Client: My target is a bacterial GYD family protein: MATFIVLIDFTDQGMRGIEDSPQRATAFRQAAGRAGVTVREVYWTLGGHDGVLILEAPDDVSVAAALVALGRLGNVRTHALRAFGPDEVQSILAKVV

The starting nanobody is: EVQLVESGGGVVQPGRSLRLSCAASGFDLKYYAMSWVRQAPGKGLEWIGDIDAFLKKDYNPSLKSLVTISRDDSTNTLYLQMNSLRAEDTAIYYCAKADEYDPRLLDLWGKGTLVTVSS

Predicted complex (target, then binder):
Amino acid sequence: MATFIVLIDFTDQGMRGIEDSPQRATAFRQAAGRAGVTVREVYWTLGGHDGVLILEAPDDVSVAAALVALGRLGNVRTHALRAFGPDEVQSILAKVV
Amino acid sequence: EVQLVESGGGVVQPGRSLRLSCAASGFDLKYYAMSWVRQAPGKGLEWIGDIDAFLKKDYNPSLKSLVTISRDDSTNTLYLQMNSLRAEDTAIYYCAKADEYDPRLLDLWGKGTLVTVSS
Repeated sequence: MATFIVLIDFTDQGMRGIEDSPQRATAFRQAAGRAGVTVREVYWTLGGHDGVLILEAPDDVSVAAALVALGRLGNVRTHALRAFGPDEVQSILAKVV
Repeated sequence: EVQLVESGGGVVQPGRSLRLSCAASGFDLKYYAMSWVRQAPGKGLEWIGDIDAFLKKDYNPSLKSLVTISRDDSTNTLYLQMNSLRAEDTAIYYCAKADEYDPRLLDLWGKGTLVTVSS
């Protein structure tokens, strides 16, 4: 399982319908789950971005597909980061040439 | 109260079409995967298909050419269109809601509506 951190920026459409944002997150959690992408955490954030998703998935293609499905609804733009936990970092360091 | 109520069943001749409705109350069905399932007399449950919150539809391959699932978010209603009905389509038809966290689990069911295809 791979971890992704997804930064969220609302579009104009997403902001005009902000009252629905919590339920849109419920919809994404369920739809992503059917595709094998677990939404571990959802936060609405203050500062440089409007929200954060913490995802776990079997591969990057699954995450990409889920984020395309989310993004084409027109409420958010997504910026995905592949995140590595401490054990994964140890494995990366073992491979440094 | 959270519930699903199916309607539109009845007696219909073979070869005809029928549209079933499933009215949801107490929640917005557009945020969940919604399924249609049927049970013929003396048989087990047969999955017909589902529609997810992003409008992706999946169907039982044996029924795919005969059925269409849709929903109307303004009336909070799920639909099943059935075409070219046959005697073997006689069944109780249920709609059901997927769980928020485990979408393979159907956690709310309607009471069903009976469709009888009689020649």

How does it sit on the target?

Consultant: The structures and every gain or loss in binding discussed here are computed predictions, unconfirmed by experiment. Residues are numbered sequentially along each chain, without an antibody scheme.

The nanobody covers a helical patch. In CDR1, Tyr31 lies against target Gln23, Arg24 and Ala27, and Tyr32 against target Thr26 and Gln30. In CDR2, Phe54 occupies a hydrophobic site formed by target Ala27, Phe28, Ala31, Ala69, Leu70 and Leu73, while Asp50 and Asp58 make salt bridges to target Arg34. In CDR3, Glu100 hydrogen-bonds to target Thr26, Tyr101 meets target Arg29, and Pro103 rests on target Gly33 and Arg34. The binder's backbone also hydrogen-bonds to target Gln30.

Client: Call the best binder so far the parent, and compare each mutant with it. What does p.Tyr32Trp do?

Consultant: This mutant is predicted to bind more tightly and becomes the parent. Trp32 touches target Thr26 and Gln30 just as tyrosine does, so its broader ring may simply cover that surface better. Binder Phe54 loses contact with target Leu70.

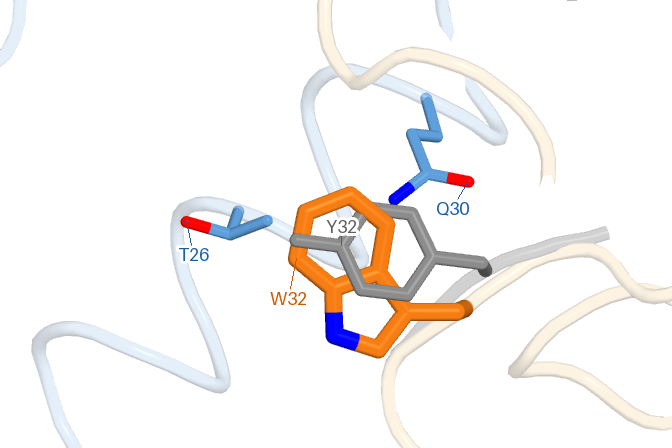
The p.Tyr32Trp mutation, with the old side chain in gray, the new one in orange, and target Thr26 and Gln30 in blue. These views use one predicted model apiece and draw its polar contacts as dashes; some don't hold up in repeat predictions, and the text doesn't count them.

Client: What about p.Asp28Ser, p.Tyr31Asp, p.Asp58Thr and p.Tyr101Asp together?

Consultant: The modelled interaction gets much weaker, and no reliable placement emerges. The mutations remove the rings that meet target Gln23, Arg24, Ala27 and Arg29, a salt bridge to target Arg34, and an aspartate grazing target Gln23. Their effects cannot be separated.

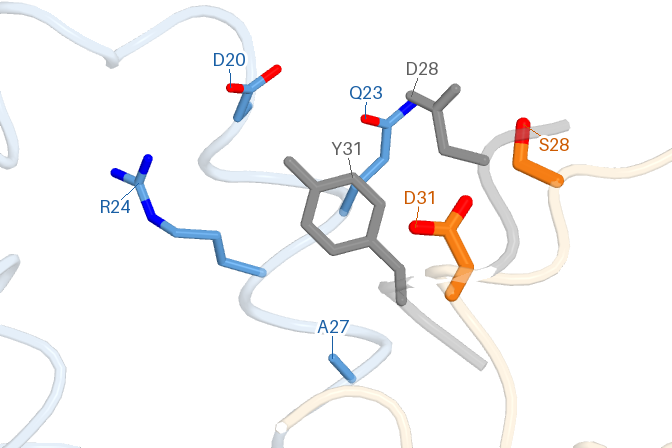
Mutations p.Tyr31Asp and p.Asp28Ser with target Asp20, Gln23, Arg24 and Ala27.

Client: And p.Trp32Tyr, p.Asp99Ser, p.Glu100Ala and p.Leu106Phe?

Consultant: They are predicted to diminish binding sharply, leaving the pose uncertain. In the parent, Glu100 hydrogen-bonds to target Thr26 and pairs with target Arg29, which alanine's side chain cannot do. Losing Trp32 probably adds to the cost. Binder Asp99 and Leu106 have little or no contact to lose, though neither mutation can be cleared of blame.

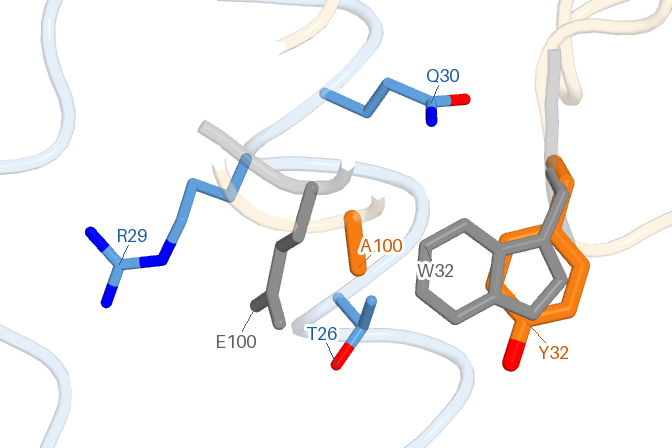
Mutations p.Glu100Ala and p.Trp32Tyr beside target Thr26, Arg29 and Gln30.

Client: How does p.Asp58Tyr fare in CDR2?

Consultant: It is predicted to bind more weakly, so the parent stands. Asp58 forms a salt bridge with target Arg34, whereas tyrosine only leans against it. In this background, packing apparently does not repay the lost charge pairing.

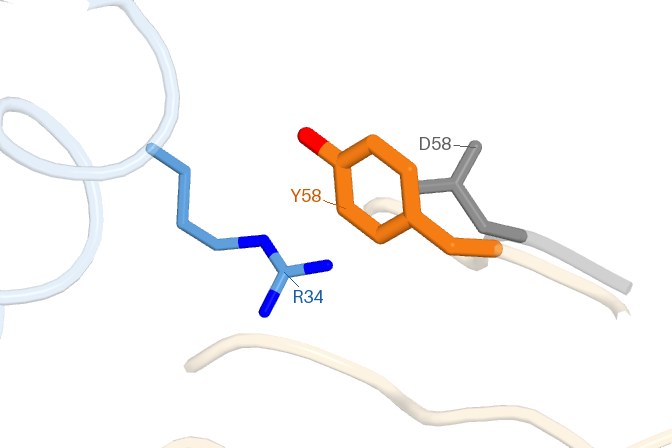
The p.Asp58Tyr mutation next to target Arg34.

Client: What happens with p.Trp32Lys?

Consultant: Predicted binding becomes far weaker, with no trustworthy pose. A flexible, charged chain replaces the flat ring covering target Thr26 and Gln30. Lost packing is a plausible cause, but there are no dependable new contacts to inspect.

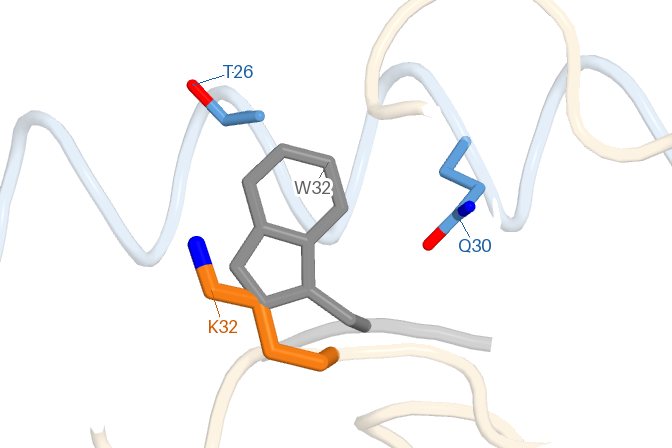
The p.Trp32Lys mutation with target Thr26 and Gln30.

Client: And p.Asp99Thr in CDR3?

Consultant: The modelled interaction gets weaker. Either residue only brushes target Gln30, and binder Asp52 and Phe54 actually gain contact with target Arg34 and Leu70, respectively. The contacts do not explain this result.

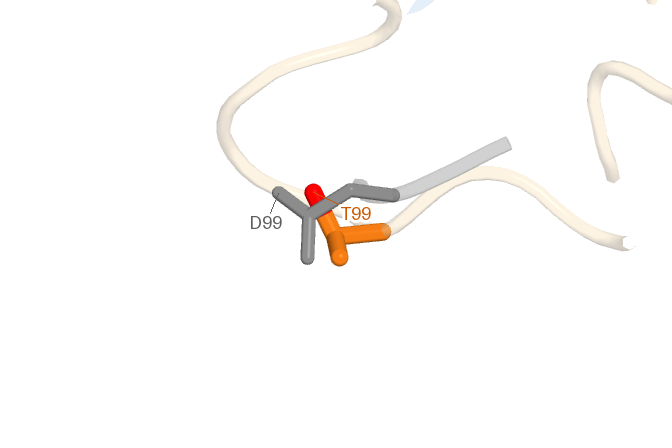
A close-up of the p.Asp99Thr mutation.

Client: What does p.Phe54Tyr do in CDR2?

Consultant: It is predicted to boost binding, and Tyr54 joins Trp32 in the parent. The ring keeps the same neighbours, target Ala27, Phe28, Ala31, Ala69 and Leu73, with no evident hydrogen bond from its hydroxyl to the target. Nearby, binder Asp52 gains packing and a salt bridge with target Arg34, so the benefit may be indirect.

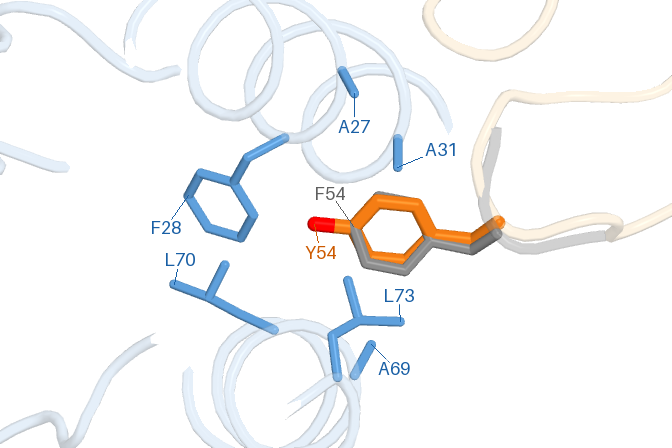
The p.Phe54Tyr mutation among target Ala27, Phe28, Ala31, Ala69, Leu70 and Leu73.

Client: How about p.Tyr31Phe, p.Asp52Ile, p.Tyr54Phe and p.Pro103Arg?

Consultant: That mutant is predicted to bind much more weakly. Ile52 touches target Ala31 and Arg34 but cannot keep the salt bridge, while Arg103 brings a positive charge close to that same arginine. Repulsion is a reasonable suspect, though it is not isolated. Phe31 also trades target Ala27 for Asp20, Phe54 adds target Leu70, and Trp32 loses target Gln30.

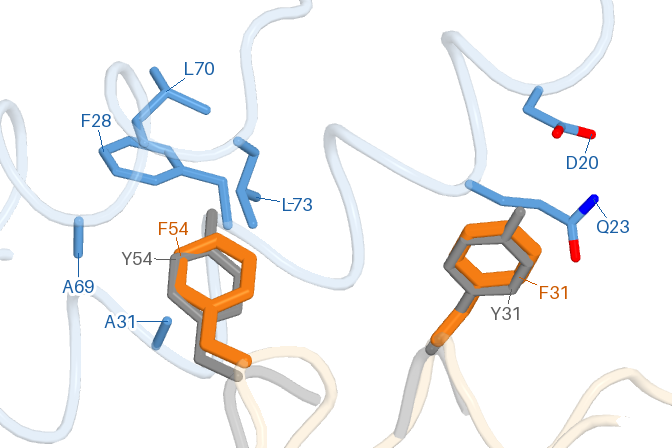
Mutations p.Tyr54Phe and p.Tyr31Phe with target residues including Asp20, Gln23, Phe28 and Leu70.

Client: What about p.Tyr101Ser in CDR3?

Consultant: This is predicted to diminish binding. Tyrosine lies against target Arg29, while the short serine hardly reaches it. Arginine offers a long chain and a flat charged group, both of which can suit an aromatic partner.

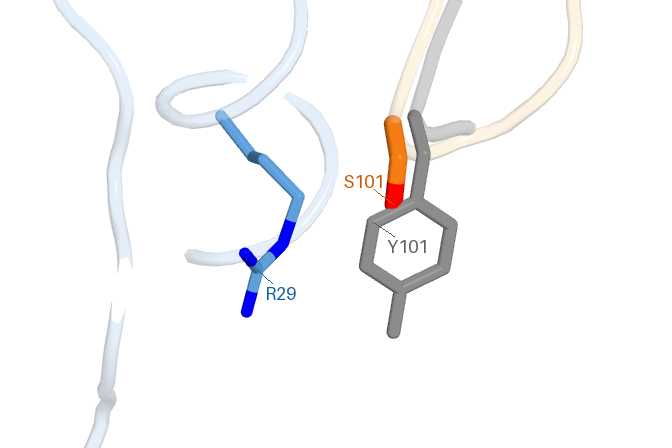
The p.Tyr101Ser mutation beside target Arg29.

Client: And p.Tyr101Glu at the same position?

Consultant: The modelled interaction again gets weaker. Despite its opposite charge, Glu101 makes no lasting contact with target Arg29. Binder Glu100 also loses its salt bridge there and its packing against target Thr26 and Arg29. Position 101 seems to need the ring more than a charge.

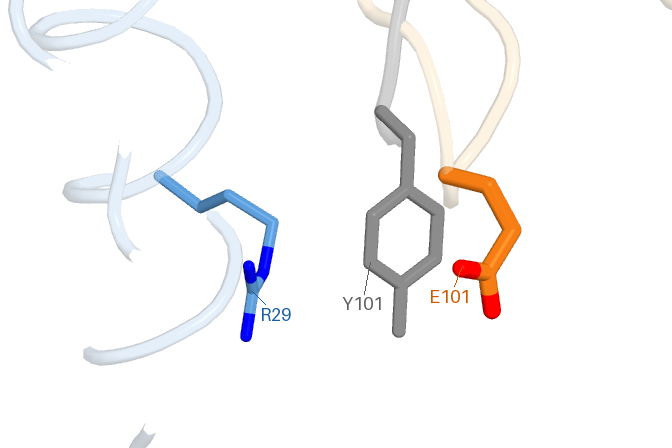
The p.Tyr101Glu mutation beside target Arg29.

Client: What does p.Trp32Tyr do by itself?

Consultant: The reversion is predicted to bind more weakly. Tyr32 still meets target Thr26 and Gln30, but binder Glu100 loses its hold on target Arg29. Contacts gained by binder Ala33, Glu100 and Pro103 apparently do not compensate. The preference for tryptophan thus persists alongside Tyr54.

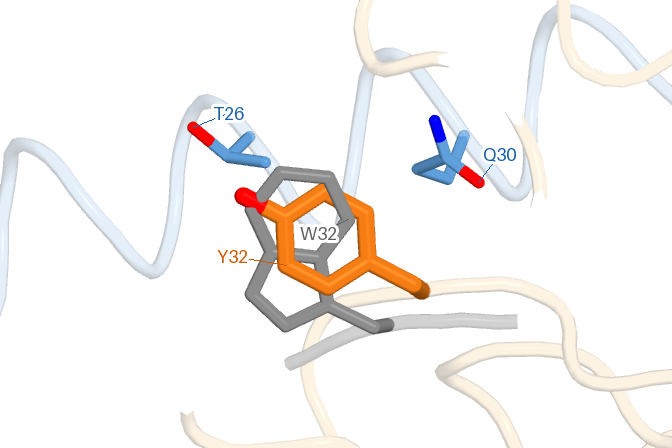
The p.Trp32Tyr mutation with target Thr26 and Gln30.

Client: Suppose p.Leu29Phe, p.Trp32Tyr, p.Tyr54Phe and p.Glu100Gly come together?

Consultant: Binding is predicted to be far weaker, and the complex has no dependable arrangement. The set undoes both favorable mutations and removes the Glu100 side chain that engages target Thr26 and Arg29. Binder Leu29 has no stable target contact, though replacing it could disturb CDR1. No single cause is established.

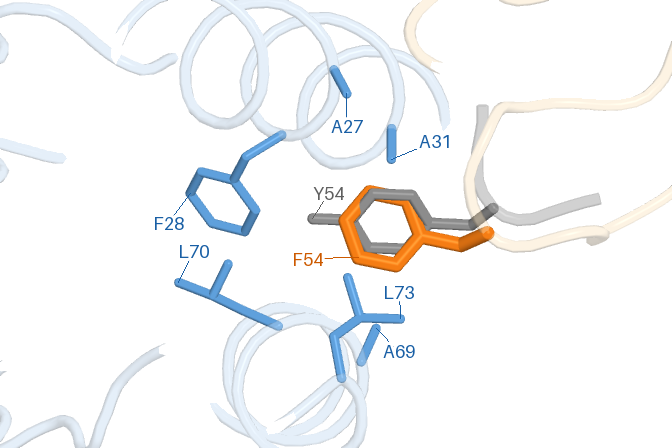
The p.Tyr54Phe mutation amid target Ala27, Phe28, Ala31, Ala69, Leu70 and Leu73.

Client: How does p.Ala53Phe fare in CDR2?

Consultant: Predicted binding is essentially unchanged, so the parent keeps Ala53. Phenylalanine retains contact with target Ala27 and reaches target Leu73. However, binder Tyr54 loses target Ala27, and binder Asp52 loses target Arg34. The gains and losses may cancel.

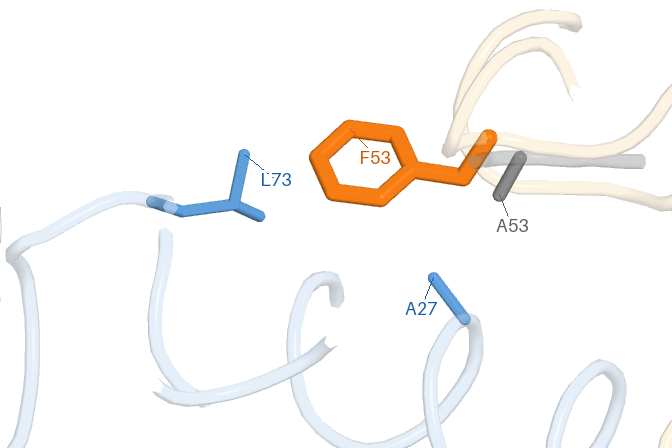
The p.Ala53Phe mutation near target Ala27 and Leu73.

Client: What about p.Asp58Gln, p.Asp99Thr, p.Tyr101Asp and p.Pro103Ala?

Consultant: Together they are predicted to diminish binding. Gln58 and Ala103 both touch target Arg34, and Thr99 keeps the backbone hydrogen bond to target Gln30. Asp101 scarcely reaches target Arg29, and binder Tyr31 loses target Ala27. The result fits the single mutations at 99 and 101, without showing which matters here.

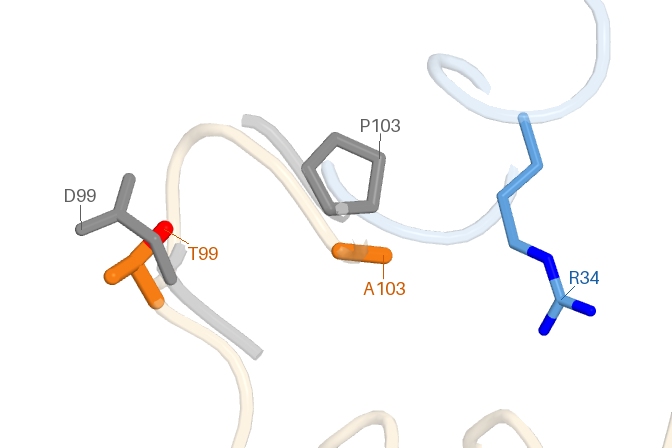
Mutations p.Pro103Ala and p.Asp99Thr with target Arg34.

Client: And p.Glu100Gln in CDR3?

Consultant: The modelled interaction gets weaker. Glutamine preserves the hydrogen bond and packing with target Thr26 but loses both the salt bridge and packing with target Arg29. Since the side chains are similar in shape, letting go of that arginine is a likely cause.

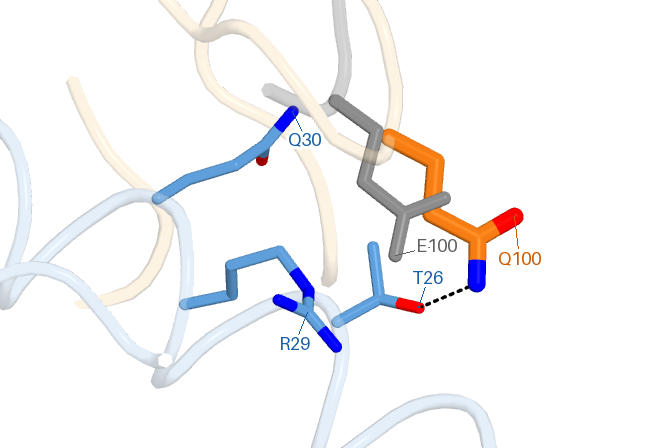
The p.Glu100Gln mutation with target Thr26, Arg29 and Gln30.

Client: What happens with p.Trp32Arg?

Consultant: This mutant is predicted to bind more weakly. Arg32 keeps contact with target Thr26 but not Gln30. Binder Pro103 also loses target Arg34, although Tyr31 gains a hydrogen bond to target Asp20. As with lysine, a long cationic chain seems a poor substitute for a broad ring.

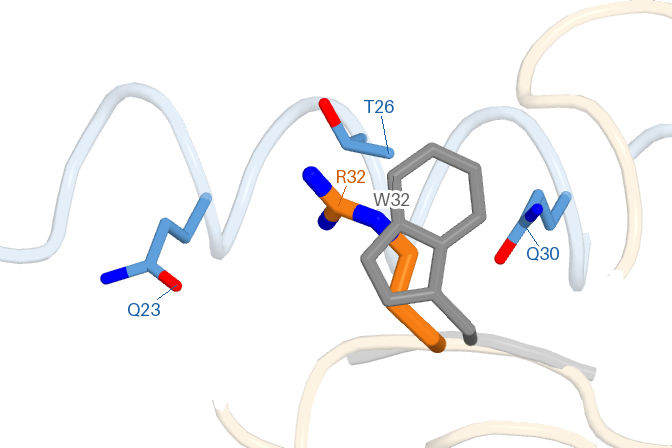
The p.Trp32Arg mutation near target Gln23, Thr26 and Gln30.

Client: How about p.Glu100Tyr?

Consultant: The modelled interaction gets stronger, and Tyr100 enters the parent. It gives up glutamate's salt bridge to target Arg29 and hydrogen bond to target Thr26, yet still lies against both. It also hydrogen-bonds to that arginine and makes a backbone hydrogen bond with target Gln30. Binder Asp50 and Pro103 gain packing, while Asp52 loses its salt bridge. Taken with the glutamine mutant, this suggests that position 100 needs to engage target Arg29 but can do so without a charge.

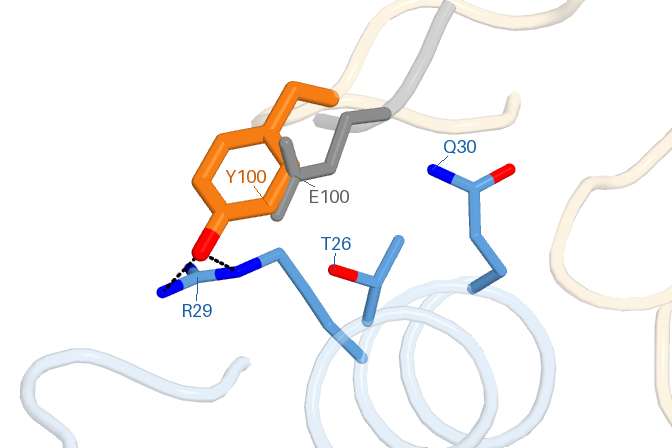
The p.Glu100Tyr mutation with target Thr26, Arg29 and Gln30.

Client: And p.Leu29Ile, p.Lys30Glu, p.Ala33Thr and p.Asp58Tyr together?

Consultant: The combination is predicted to boost binding, and all four carry forward. In CDR1, Thr33 keeps alanine's backbone hydrogen bond to target Gln30 and adds one through its side chain. Binder positions 29 and 30 make no stable target contact before or after. Tyr58 again swaps a salt bridge for packing against target Arg34, a trade that is unfavorable alone in the earlier parent. The threonine is an appealing explanation, but no mutant isolates it.

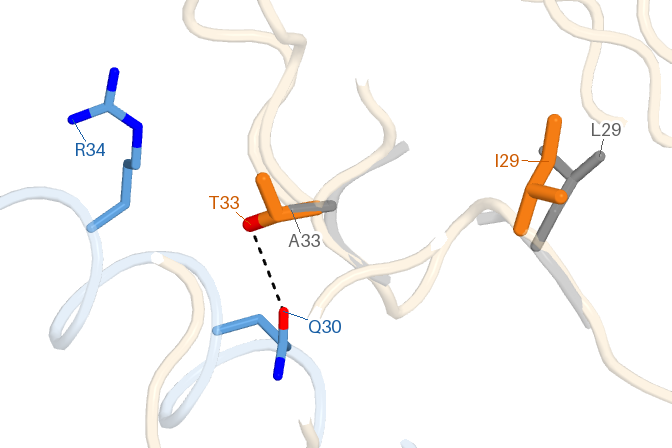
Mutations p.Ala33Thr and p.Leu29Ile with target Gln30 and Arg34.

Client: Which design comes out best overall?

Consultant: The one carrying p.Leu29Ile, p.Lys30Glu, p.Tyr32Trp, p.Ala33Thr, p.Phe54Tyr, p.Asp58Tyr and p.Glu100Tyr. It is predicted to bind far more tightly than the starting nanobody, with a confidently modelled interface.

Its sequence is: EVQLVESGGGVVQPGRSLRLSCAASGFDIEYWTMSWVRQAPGKGLEWIGDIDAYLKKYYNPSLKSLVTISRDDSTNTLYLQMNSLRAEDTAIYYCAKADYYDPRLLDLWGKGTLVTVSS

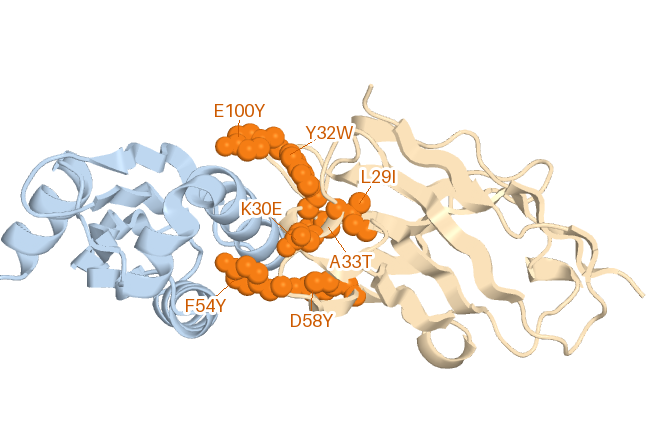
The final complex, with the target in pale blue, the binder in pale orange, and side chains that differ from the start as orange spheres.

Client: So what does this target want from a binder?

Consultant: The predictions favor aromatic side chains laid across its helices. The best-supported binder choices are tryptophan at 32 over target Thr26 and Gln30, tyrosine at 54 in the hydrophobic site around target Phe28, and tyrosines at 100 and 101 against target Arg29.

Polar partners complete the modelled interface. Target Gln30 takes hydrogen bonds from binder positions 33, 99 and 100. Target Arg34 pairs with binder Asp50 and is flanked by binder Tyr58 and Pro103. Binder Ile29, Glu30, Thr33 and Tyr58 are supported only as a group.

The predictions disfavor lysine or arginine at binder position 32, small or acidic residues at 101, threonine at 99, and a residue at 100 that releases target Arg29. Extra bulk at 53 brings no expected gain. Positive charge beside target Arg34 also looks worth avoiding, though that evidence comes from a combined mutant.